Designing a minibinder against an acyl carrier protein

How do you grip a small, acidic protein whose surface mixes oily side chains with carboxylates? Covering the oily parts is favorable, but each charged group covered along with them loses water and needs something in return. That is the problem posed by our target, the acyl carrier protein of Coprococcus catus.

Here is the target: MTRDQVKDIVFRTFTDVIADDEIEITEDSGIMDDLDMDSIEMQEVFSDLEEEFEVEILDSMLKRMITIGDVIDVMTELQGKAD

And here is the starting binder, a helical protein of 94 residues: SPEEEKREEIIEYLESIIDELRGEPDEEILRYGFLRSYHLLKLLDKYPNEEKKEELMDRYEELDEVQDEVKKNKDLNFDEVIELLEEIIDILEN

Predicted structure:
């Protein structure tokens, strides 16, 4: 998958879970600071990402995820290794 | 045994978290702490003893609520989080 294809899936996943049109989602959006997700919503996002990409997100990968752009980068890397 | 192996894996992970939180945690540790609770959830969900898993998940839910409060307030005092992590270890050991 290309980064643009990964980006489309990641944005859809966050948008579907947050379900709030007033929250702006960009690659610079901080997962913790800007999206106002609680732990249940966060768990849904990551569970959905693992299912969609058919990968496991490891603890060390979660440490790298500060912004949505970071999530896209990590998931793109995981897709490249799965190949 | 499979339970003993899983118990040791989880305890080692929890002890590493406690050590990190007792160091000098910063906002990066706060953000990572919130996200890594997903990893802990996955570890506990695979615990092979159903009675103990139920007890562990009850404590995890309380931990999850406390971590949401810590994240919301950007509180770098992790004493309550550490206490709950230690309670989970106690369940695993007993």
């Amino acid at each position: 998958m290309t980064r643009d294809q990964v980006k489309d899936i990641v944005f859809r996943t966050f948008t579907d879970v947050i379900a709030d049109d007033e929250i702006e989602i960009t690659e610079d959006s901080g997962i913790m600071d800007d999206l106002d997700m609680d732990s249940i919503e966060m768990q849904e996002v990551f569970s959905d990402l693992e299912e969609e990409f058919e990968v496991e997100i490891l603890d060390s990968m979660l440490k790298r995820m500060i912004t949505i752009g970071d999530v896209i980068d990590v998931m793109t890397e995981l897709q490249g290794k799965a190949d | 045994s499979p339970e003993e192996e899983k118990r040791e894996e989880i305890i080692e992970y929890l002890e590493s978290i406690i050590d990190e939180l007792r160091g000098e945690p910063d906002e990066e540790i706060l953000r990572y702490g919130f996200l890594r609770s997903y990893h802990l959830l996955k570890l506990l969900d695979k615990y092979p003893n159903e009675e103990k898993k139920e007890e562990l998940m009850d404590r995890y839910e309380e931990l999850d609520e406390v971590q949401d409060e810590v994240k919301k307030n950007k509180d770098l005092n992790f004493d309550e989080v550490i206490e709950l992590l230690e309670e989970i270890i106690d369940i695993l050991e007993n």

Every structure and outcome you will see is computed, and nothing is measured at the bench. The binder meets the target mainly through its second and third helices. In each round, a script alters the best design so far, and we compare the variant with that design. Residues are the binder's unless I call them the target's.

Round 1. We begin with L35T, in helix 2. The variant's predicted affinity is lower than the starting design's. Leu35 rests against the target's Met42, Phe46 and Met65, a thoroughly hydrophobic patch. With threonine, the model cannot place the binder reliably, so there are no new contacts to read. Threonine is shorter and more polar, and probably fills the space poorly. We keep leucine.

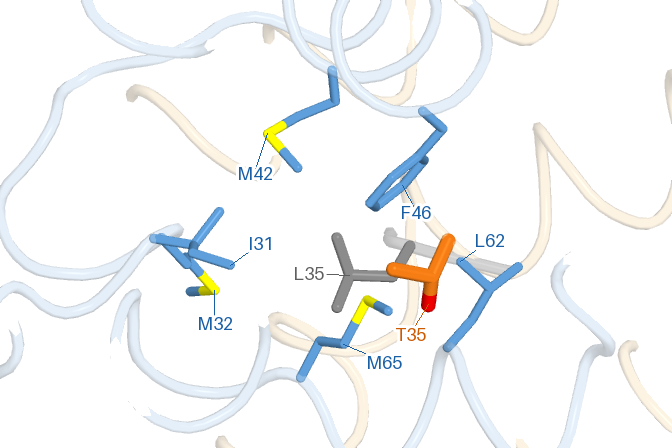
L35T beside target residues including Met42, Phe46 and Met65, with the old side chain gray, the new one orange and the target's residues blue. Each close-up shows one of several predicted models, with close polar atoms joined by dashes; the discussion ignores those that don't recur across predictions.

Round 2. Next is K42R, also in helix 2. The modelled interface is far less stable. Lys42 forms salt bridges with the target's Glu50 and Glu56 and a hydrogen bond to the backbone of its Ile57. Arginine preserves the charge, yet leaves the binding geometry uncertain. I infer that the size and shape of lysine's tip matter as well, and lysine stays.

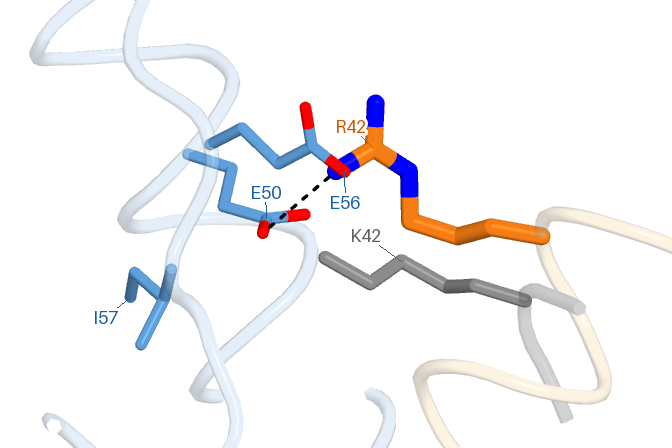
K42R with the target's Glu50, Glu56 and Ile57.

Round 3. Together, F34L and L35T render the binder much less potent in the prediction. Phe34, next to Leu35 in helix 2, lies against the target's Asp38, Ser39 and Met42. No dependable arrangement emerges for the variant. The setback exceeds that of L35T alone, suggesting that losing the ring adds a cost, at least in this combination. Both changes are dropped.

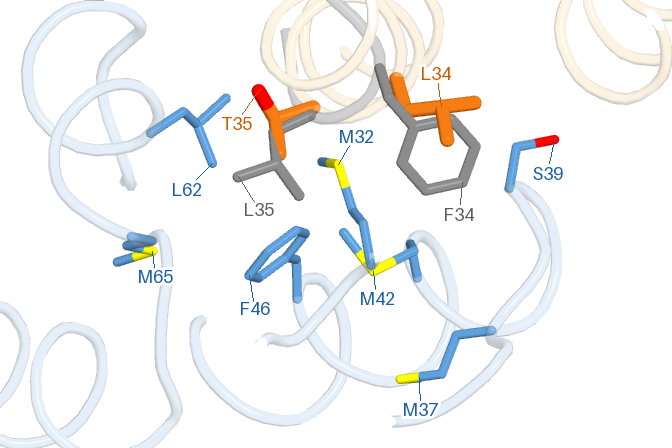
F34L and L35T among target residues including Ser39, Met42, Phe46 and Met65.

Round 4. Now take R36K with Y38E, both in helix 2. Per the model, binding moves sharply downward. Arg36 only grazes the target's Asp59 and Leu62, whereas Tyr38 stretches across its Met42, Gln43, Phe46, Ser47 and Glu50, hydrogen bonding to the last. The variant finds no settled position. Tyr38 has more to lose, but this pair cannot assign the blame, and we keep neither change.

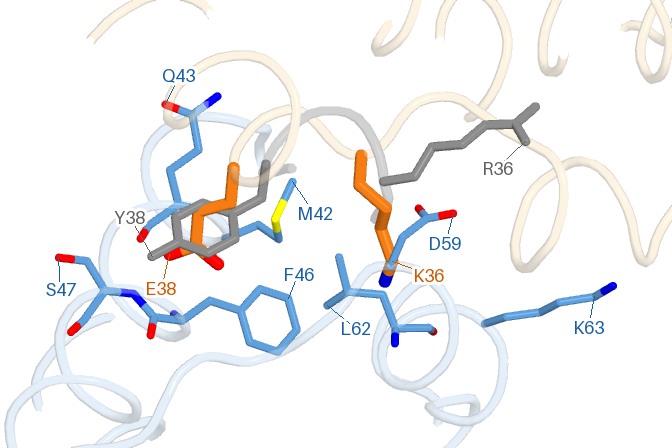
R36K and Y38E, laid onto the earlier design's pose, near target residues including Met42, Phe46, Asp59 and Leu62.

Round 5. Here is Y38E by itself. Predicted binding drops steeply, so this change suffices for a loss like the previous one. Again the placement is unreliable. Glutamate would remove a broad aromatic surface and bring a negative charge toward the target's Glu50, where tyrosine offers a hydrogen bond. Tyr38 remains.

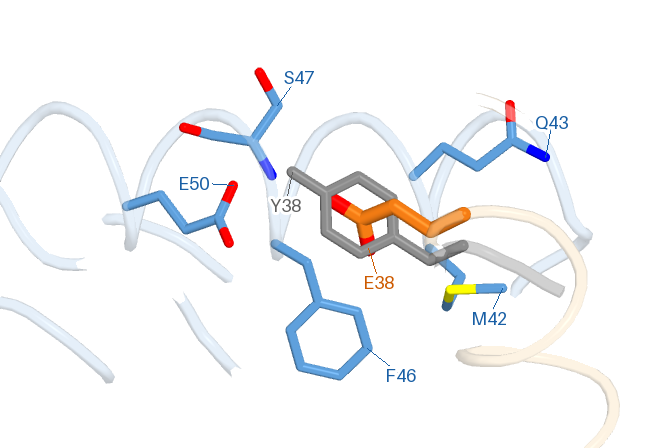
Y38E, laid onto the earlier design's pose, with the target's Met42, Gln43, Phe46, Ser47 and Glu50.

Round 6. Relative to the best design so far, Y32D makes a far poorer predicted binder. Tyr32, in helix 2, hydrogen bonds to the target's Asp59 and leans against that residue and the target's Leu62 and Lys63. The aspartate variant has no trustworthy fit. A short acid presumably cannot cover that surface, and may repel the target's Asp59. We discard it.

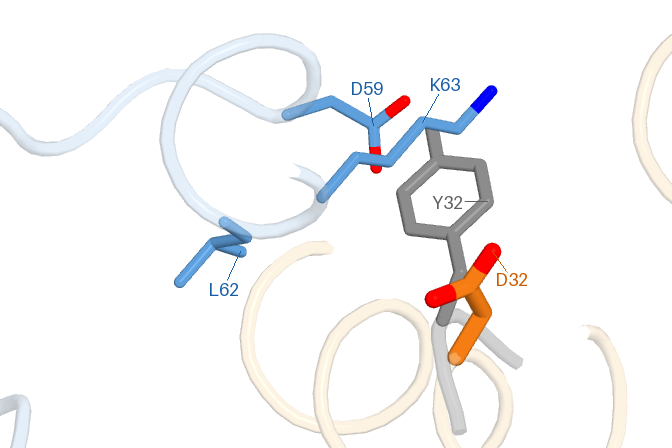
Y32D with the target's Asp59, Leu62 and Lys63.

Round 7. We combine F34D and S37T in helix 2. The computed affinity comes out lower. Ser37 just brushes the target's Met42, which Phe34 covers along with the target's Asp38 and Ser39. The model cannot settle on a complex. As in round 3, the aromatic ring is gone, a plausible cause, though never tested alone. Neither change survives.

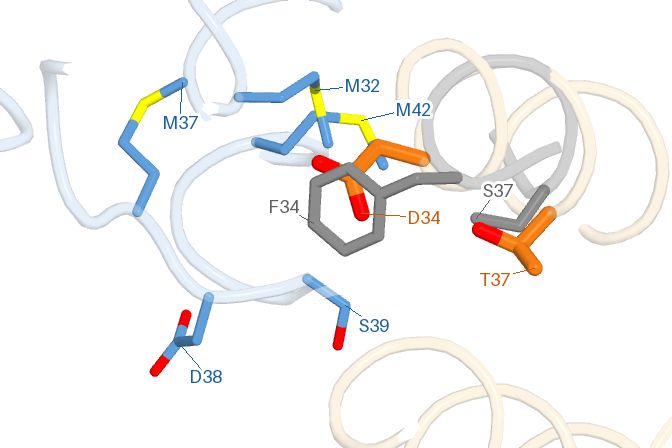
F34D and S37T, laid onto the earlier design's pose, near target residues including Asp38, Ser39 and Met42.

Round 8. With Y32R, the predicted interface is much less stable. You might expect arginine to pair with the target's Asp59, Tyr32's hydrogen-bond partner, but no convincing complex appears. Since both charges fare badly, the likelier requirement is a neutral ring that can also lie against the target's Leu62 and Lys63. Tyrosine stays.

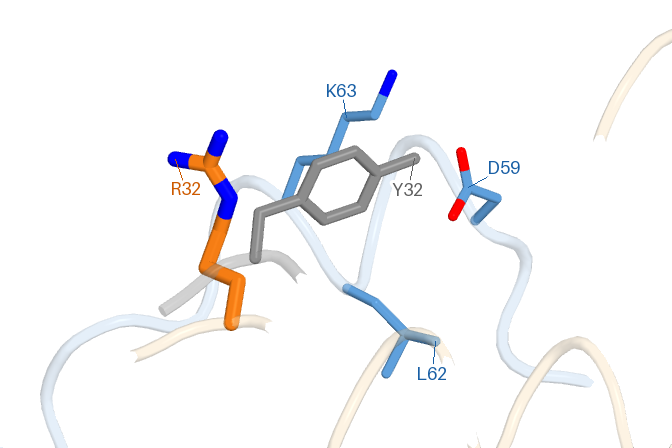
Y32R with the target's Asp59, Leu62 and Lys63.

Round 9. Over in helix 3, D68Y leaves the binder less potent by the model's estimate. Asp68 sits against the target's Ser39 and hydrogen bonds to both its side chain and its backbone. With tyrosine, the docking becomes uncertain. A compact carboxylate suits such bonds, and a bulky ring probably cannot reproduce them. We retain aspartate.

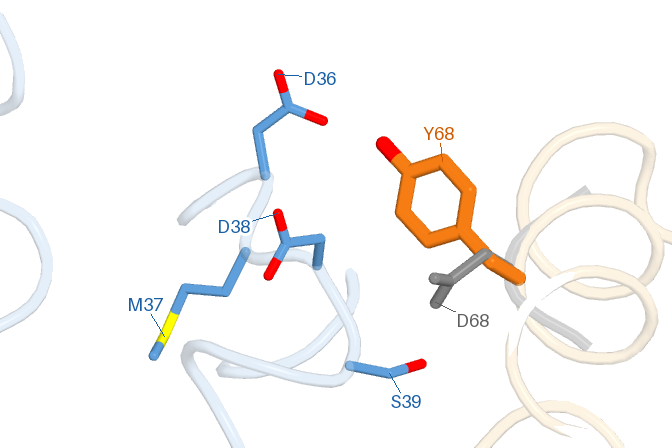
D68Y with the target's Asp36, Met37, Asp38 and Ser39.

Round 10. We return to helix 2 for L41Y and K42W. Modelled binding moves a long way downward. Leu41 contacts the target's Gln43, while Lys42 serves its Glu50, Glu56 and Ile57 backbone. The variant gives no reliable structure to inspect. Tryptophan cannot make salt bridges, which may explain the loss, but the new tyrosine could contribute too. Both are set aside.

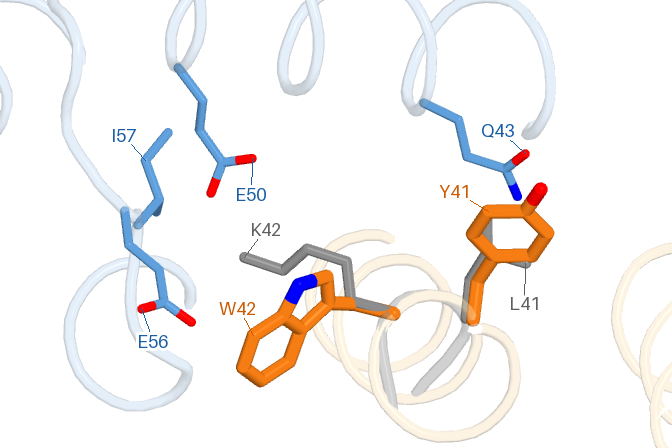
L41Y and K42W, laid onto the earlier design's pose, with the target's Gln43, Glu50, Glu56 and Ile57.

Round 11. Given Y32K and Y38N, predicted binding falls heavily. These changes remove the helix 2 rings that meet the target around its Leu62 and its Phe46, respectively, and the complex is left unresolved. Lost aromatic surface would fit the earlier results at both positions, although we cannot divide the cost. The starting design still stands.

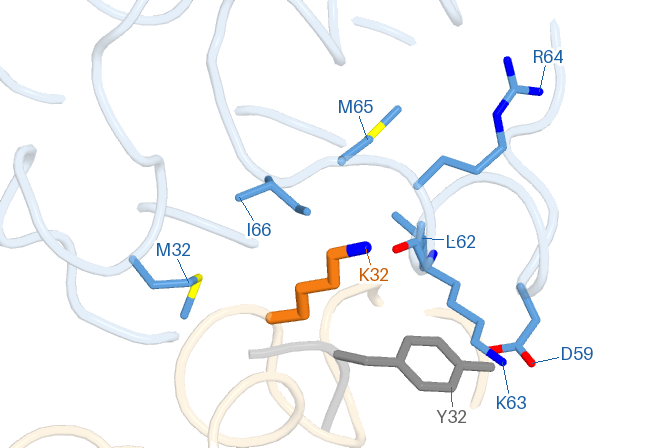
Y32K, laid onto the earlier design's pose, near target residues including Asp59, Leu62 and Lys63.

Round 12. Compared with the best design so far, R31N plus D58E makes a better predicted binder. Arg31, in helix 2, lies against the target's Met32 and Ile66. Asn31 keeps the first contact, gives up the second, and hydrogen bonds to the backbone of the target's Met65. Leu35 now also reaches the target's Ile31 and Leu62. Position 58, in helix 3, has no steady contact before or after. Perhaps the shorter amide lets helix 2 sit closer, but neither change is isolated. We carry both forward.

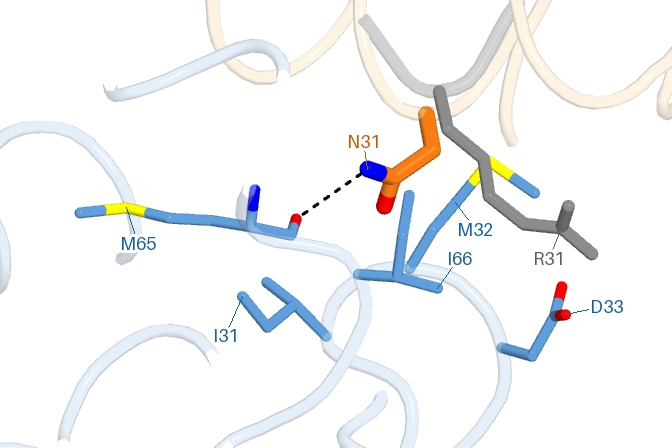
R31N near target residues including Met32, Met65 and Ile66.

Round 13. On this new background we try K42N. The expected affinity is far lower. Here Lys42 lies along the target's Glu50, forms a salt bridge with it, and bonds to the target's Ile57 backbone. With asparagine, the model loses confidence in the complex. Asparagine lacks lysine's reach and charge, and together with arginine's result this suggests a need for that particular slender cation. Lysine stays.

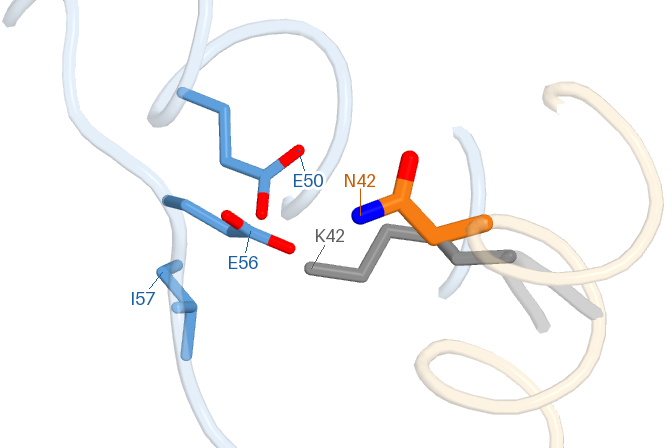
K42N with the target's Glu50, Glu56 and Ile57.

Round 14. With D64N, in helix 3, the modelled interface is far more stable. Asp64 hydrogen bonds to the target's Ser39, whereas Asn64 simply nestles against it. Phe34 trades contact with the target's Ser39 for its Met32, and Asp68 comes against the target's Asp38. Those shifts hardly explain so large a gain. My inference is that removing a negative charge near an acidic surface, with little change in shape, eases repulsion or the cost of shedding water. This becomes the best design so far.

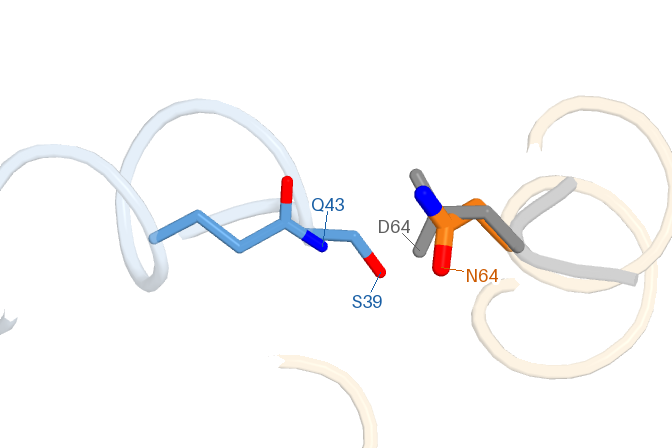
D64N with the target's Ser39 and Gln43.

Round 15. The pair K42Y and K74R renders the binder far less potent, according to the model. Lys74, in a loop, touches the target's Met32 and forms a salt bridge with its Asp33. The variant cannot be positioned with confidence. Arginine could in principle keep that bridge, while tyrosine cannot keep Lys42's bridge to the target's Glu50. I suspect position 42, without proof, and we drop both changes.

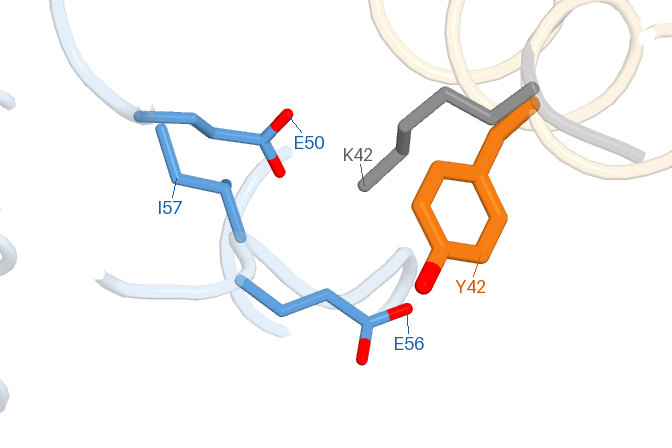
K42Y, laid onto the earlier design's pose, with the target's Glu50, Glu56 and Ile57.

Round 16. In helix 1 we make Y13L and E20D. Per the model, binding moves upward. Tyr13 touches and hydrogen bonds to the target's Asp59, which Leu13 hardly reaches; position 20 has no steady contact either way. Elsewhere, Glu28 meets the target's Ile66 and Asn31 gains a bond to its Met32 backbone. Against that, Glu27 approaches the target's like-charged Asp33, Lys74 loses its bridge to that residue, Phe34 leaves the target's Met37, and Tyr38 loses a bond to its Ser47 backbone. These mixed shifts offer no clear explanation, and neither change earns separate credit. Both go forward.

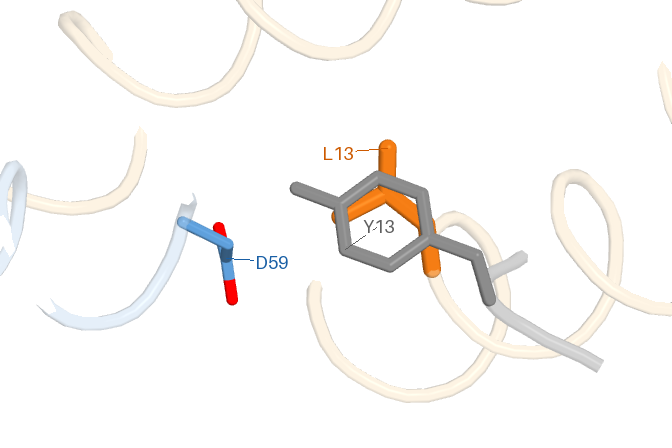
Y13L with the target's Asp59.

Round 17. With Y32D and K42H, computed binding drops sharply. Tyr32's contacts around the target's Asp59 and Lys42's around its Glu50 give way to an ill-defined complex. Histidine is shorter than lysine and mostly uncharged, but Y32D has already caused a large predicted loss alone, so we learn little about histidine itself. Neither is kept.

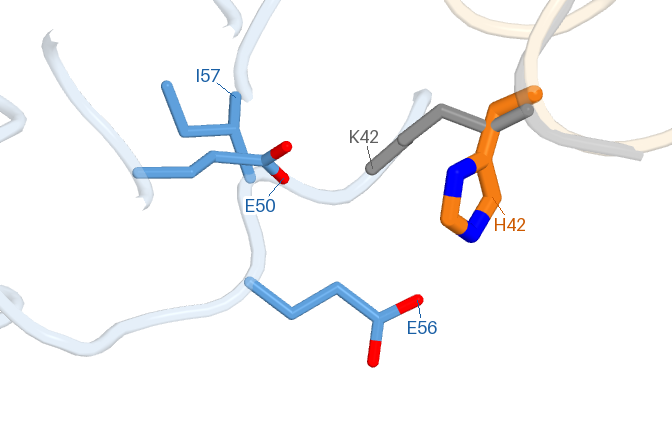
K42H, laid onto the earlier design's pose, with the target's Glu50, Glu56 and Ile57.

Round 18. Relative to the best design so far, L30N with K71Q makes a much poorer predicted binder. Leu30, in helix 2, presses against the target's Met32, which Asn30 only skims. Lys71, in helix 3, bonds to the backbone of the target's Met32 and Met37; Gln71 keeps its contacts with the former but loses the latter. Tyr38 regains its bond to the target's Ser47 backbone, but Tyr32 no longer rests against its Asp59, and Gln67 loses a bond to its Ser39. A looser hold on this target loop seems likely, with either change potentially responsible. We reject the pair.

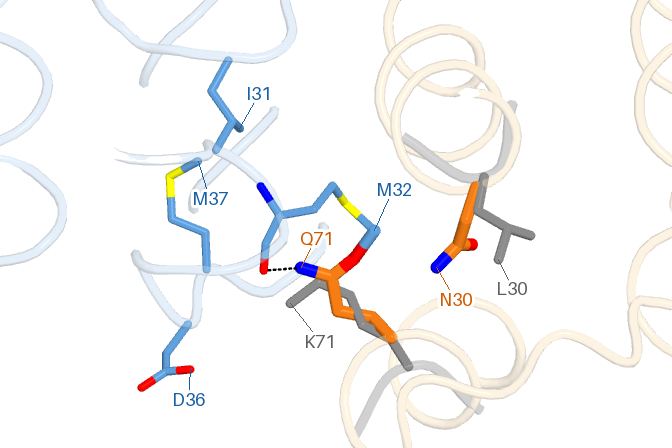
L30N and K71Q with the target's Ile31, Met32, Asp36 and Met37.

The best design overall is therefore the one from round 16, carrying Y13L, E20D, R31N, D58E and D64N. Its interface is modelled with confidence, and it is predicted to bind far better than the start.

Its sequence is: SPEEEKREEIIELLESIIDDLRGEPDEEILNYGFLRSYHLLKLLDKYPNEEKKEELMERYEELNEVQDEVKKNKDLNFDEVIELLEEIIDILEN

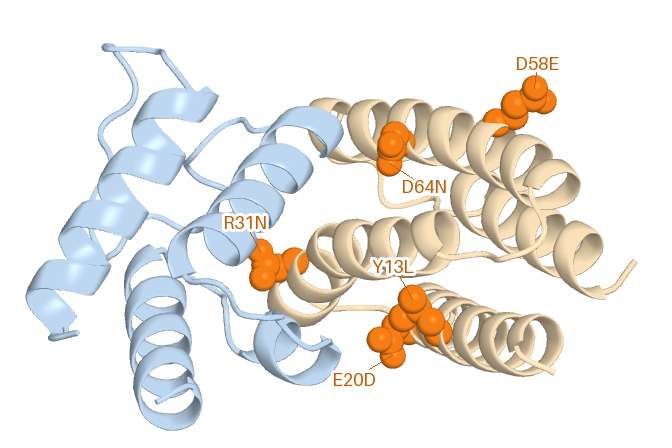
The whole final complex, with the target pale blue, the binder pale orange and the side chains that differ from the start as orange spheres.

So what does this target want? The predictions favor a hydrophobic center on helix 2: leucine at 35 against the target's Met42, Phe46 and Met65, flanked by tyrosines at 32 and 38 that combine broad contact with hydrogen bonds to the target's Asp59 and Glu50. They also favor lysine specifically at 42, facing the target's Glu50 and Ile57 backbone.

On helix 3, the model prefers neutral asparagine at 64, which in the final complex touches the target's Ser39 and bonds to its Gln43, and compact aspartate at 68. Evidence from paired changes alone supports phenylalanine at 34, and leucine at 30, asparagine at 31 and lysine at 71 around the target's Met32.

The predictions argue against shrinking the hydrophobic center, trading the central tyrosines for charges, putting a large ring at 68, or assuming that arginine can stand in for lysine. On this acidic surface, they favor choosing each charge for the partner it faces.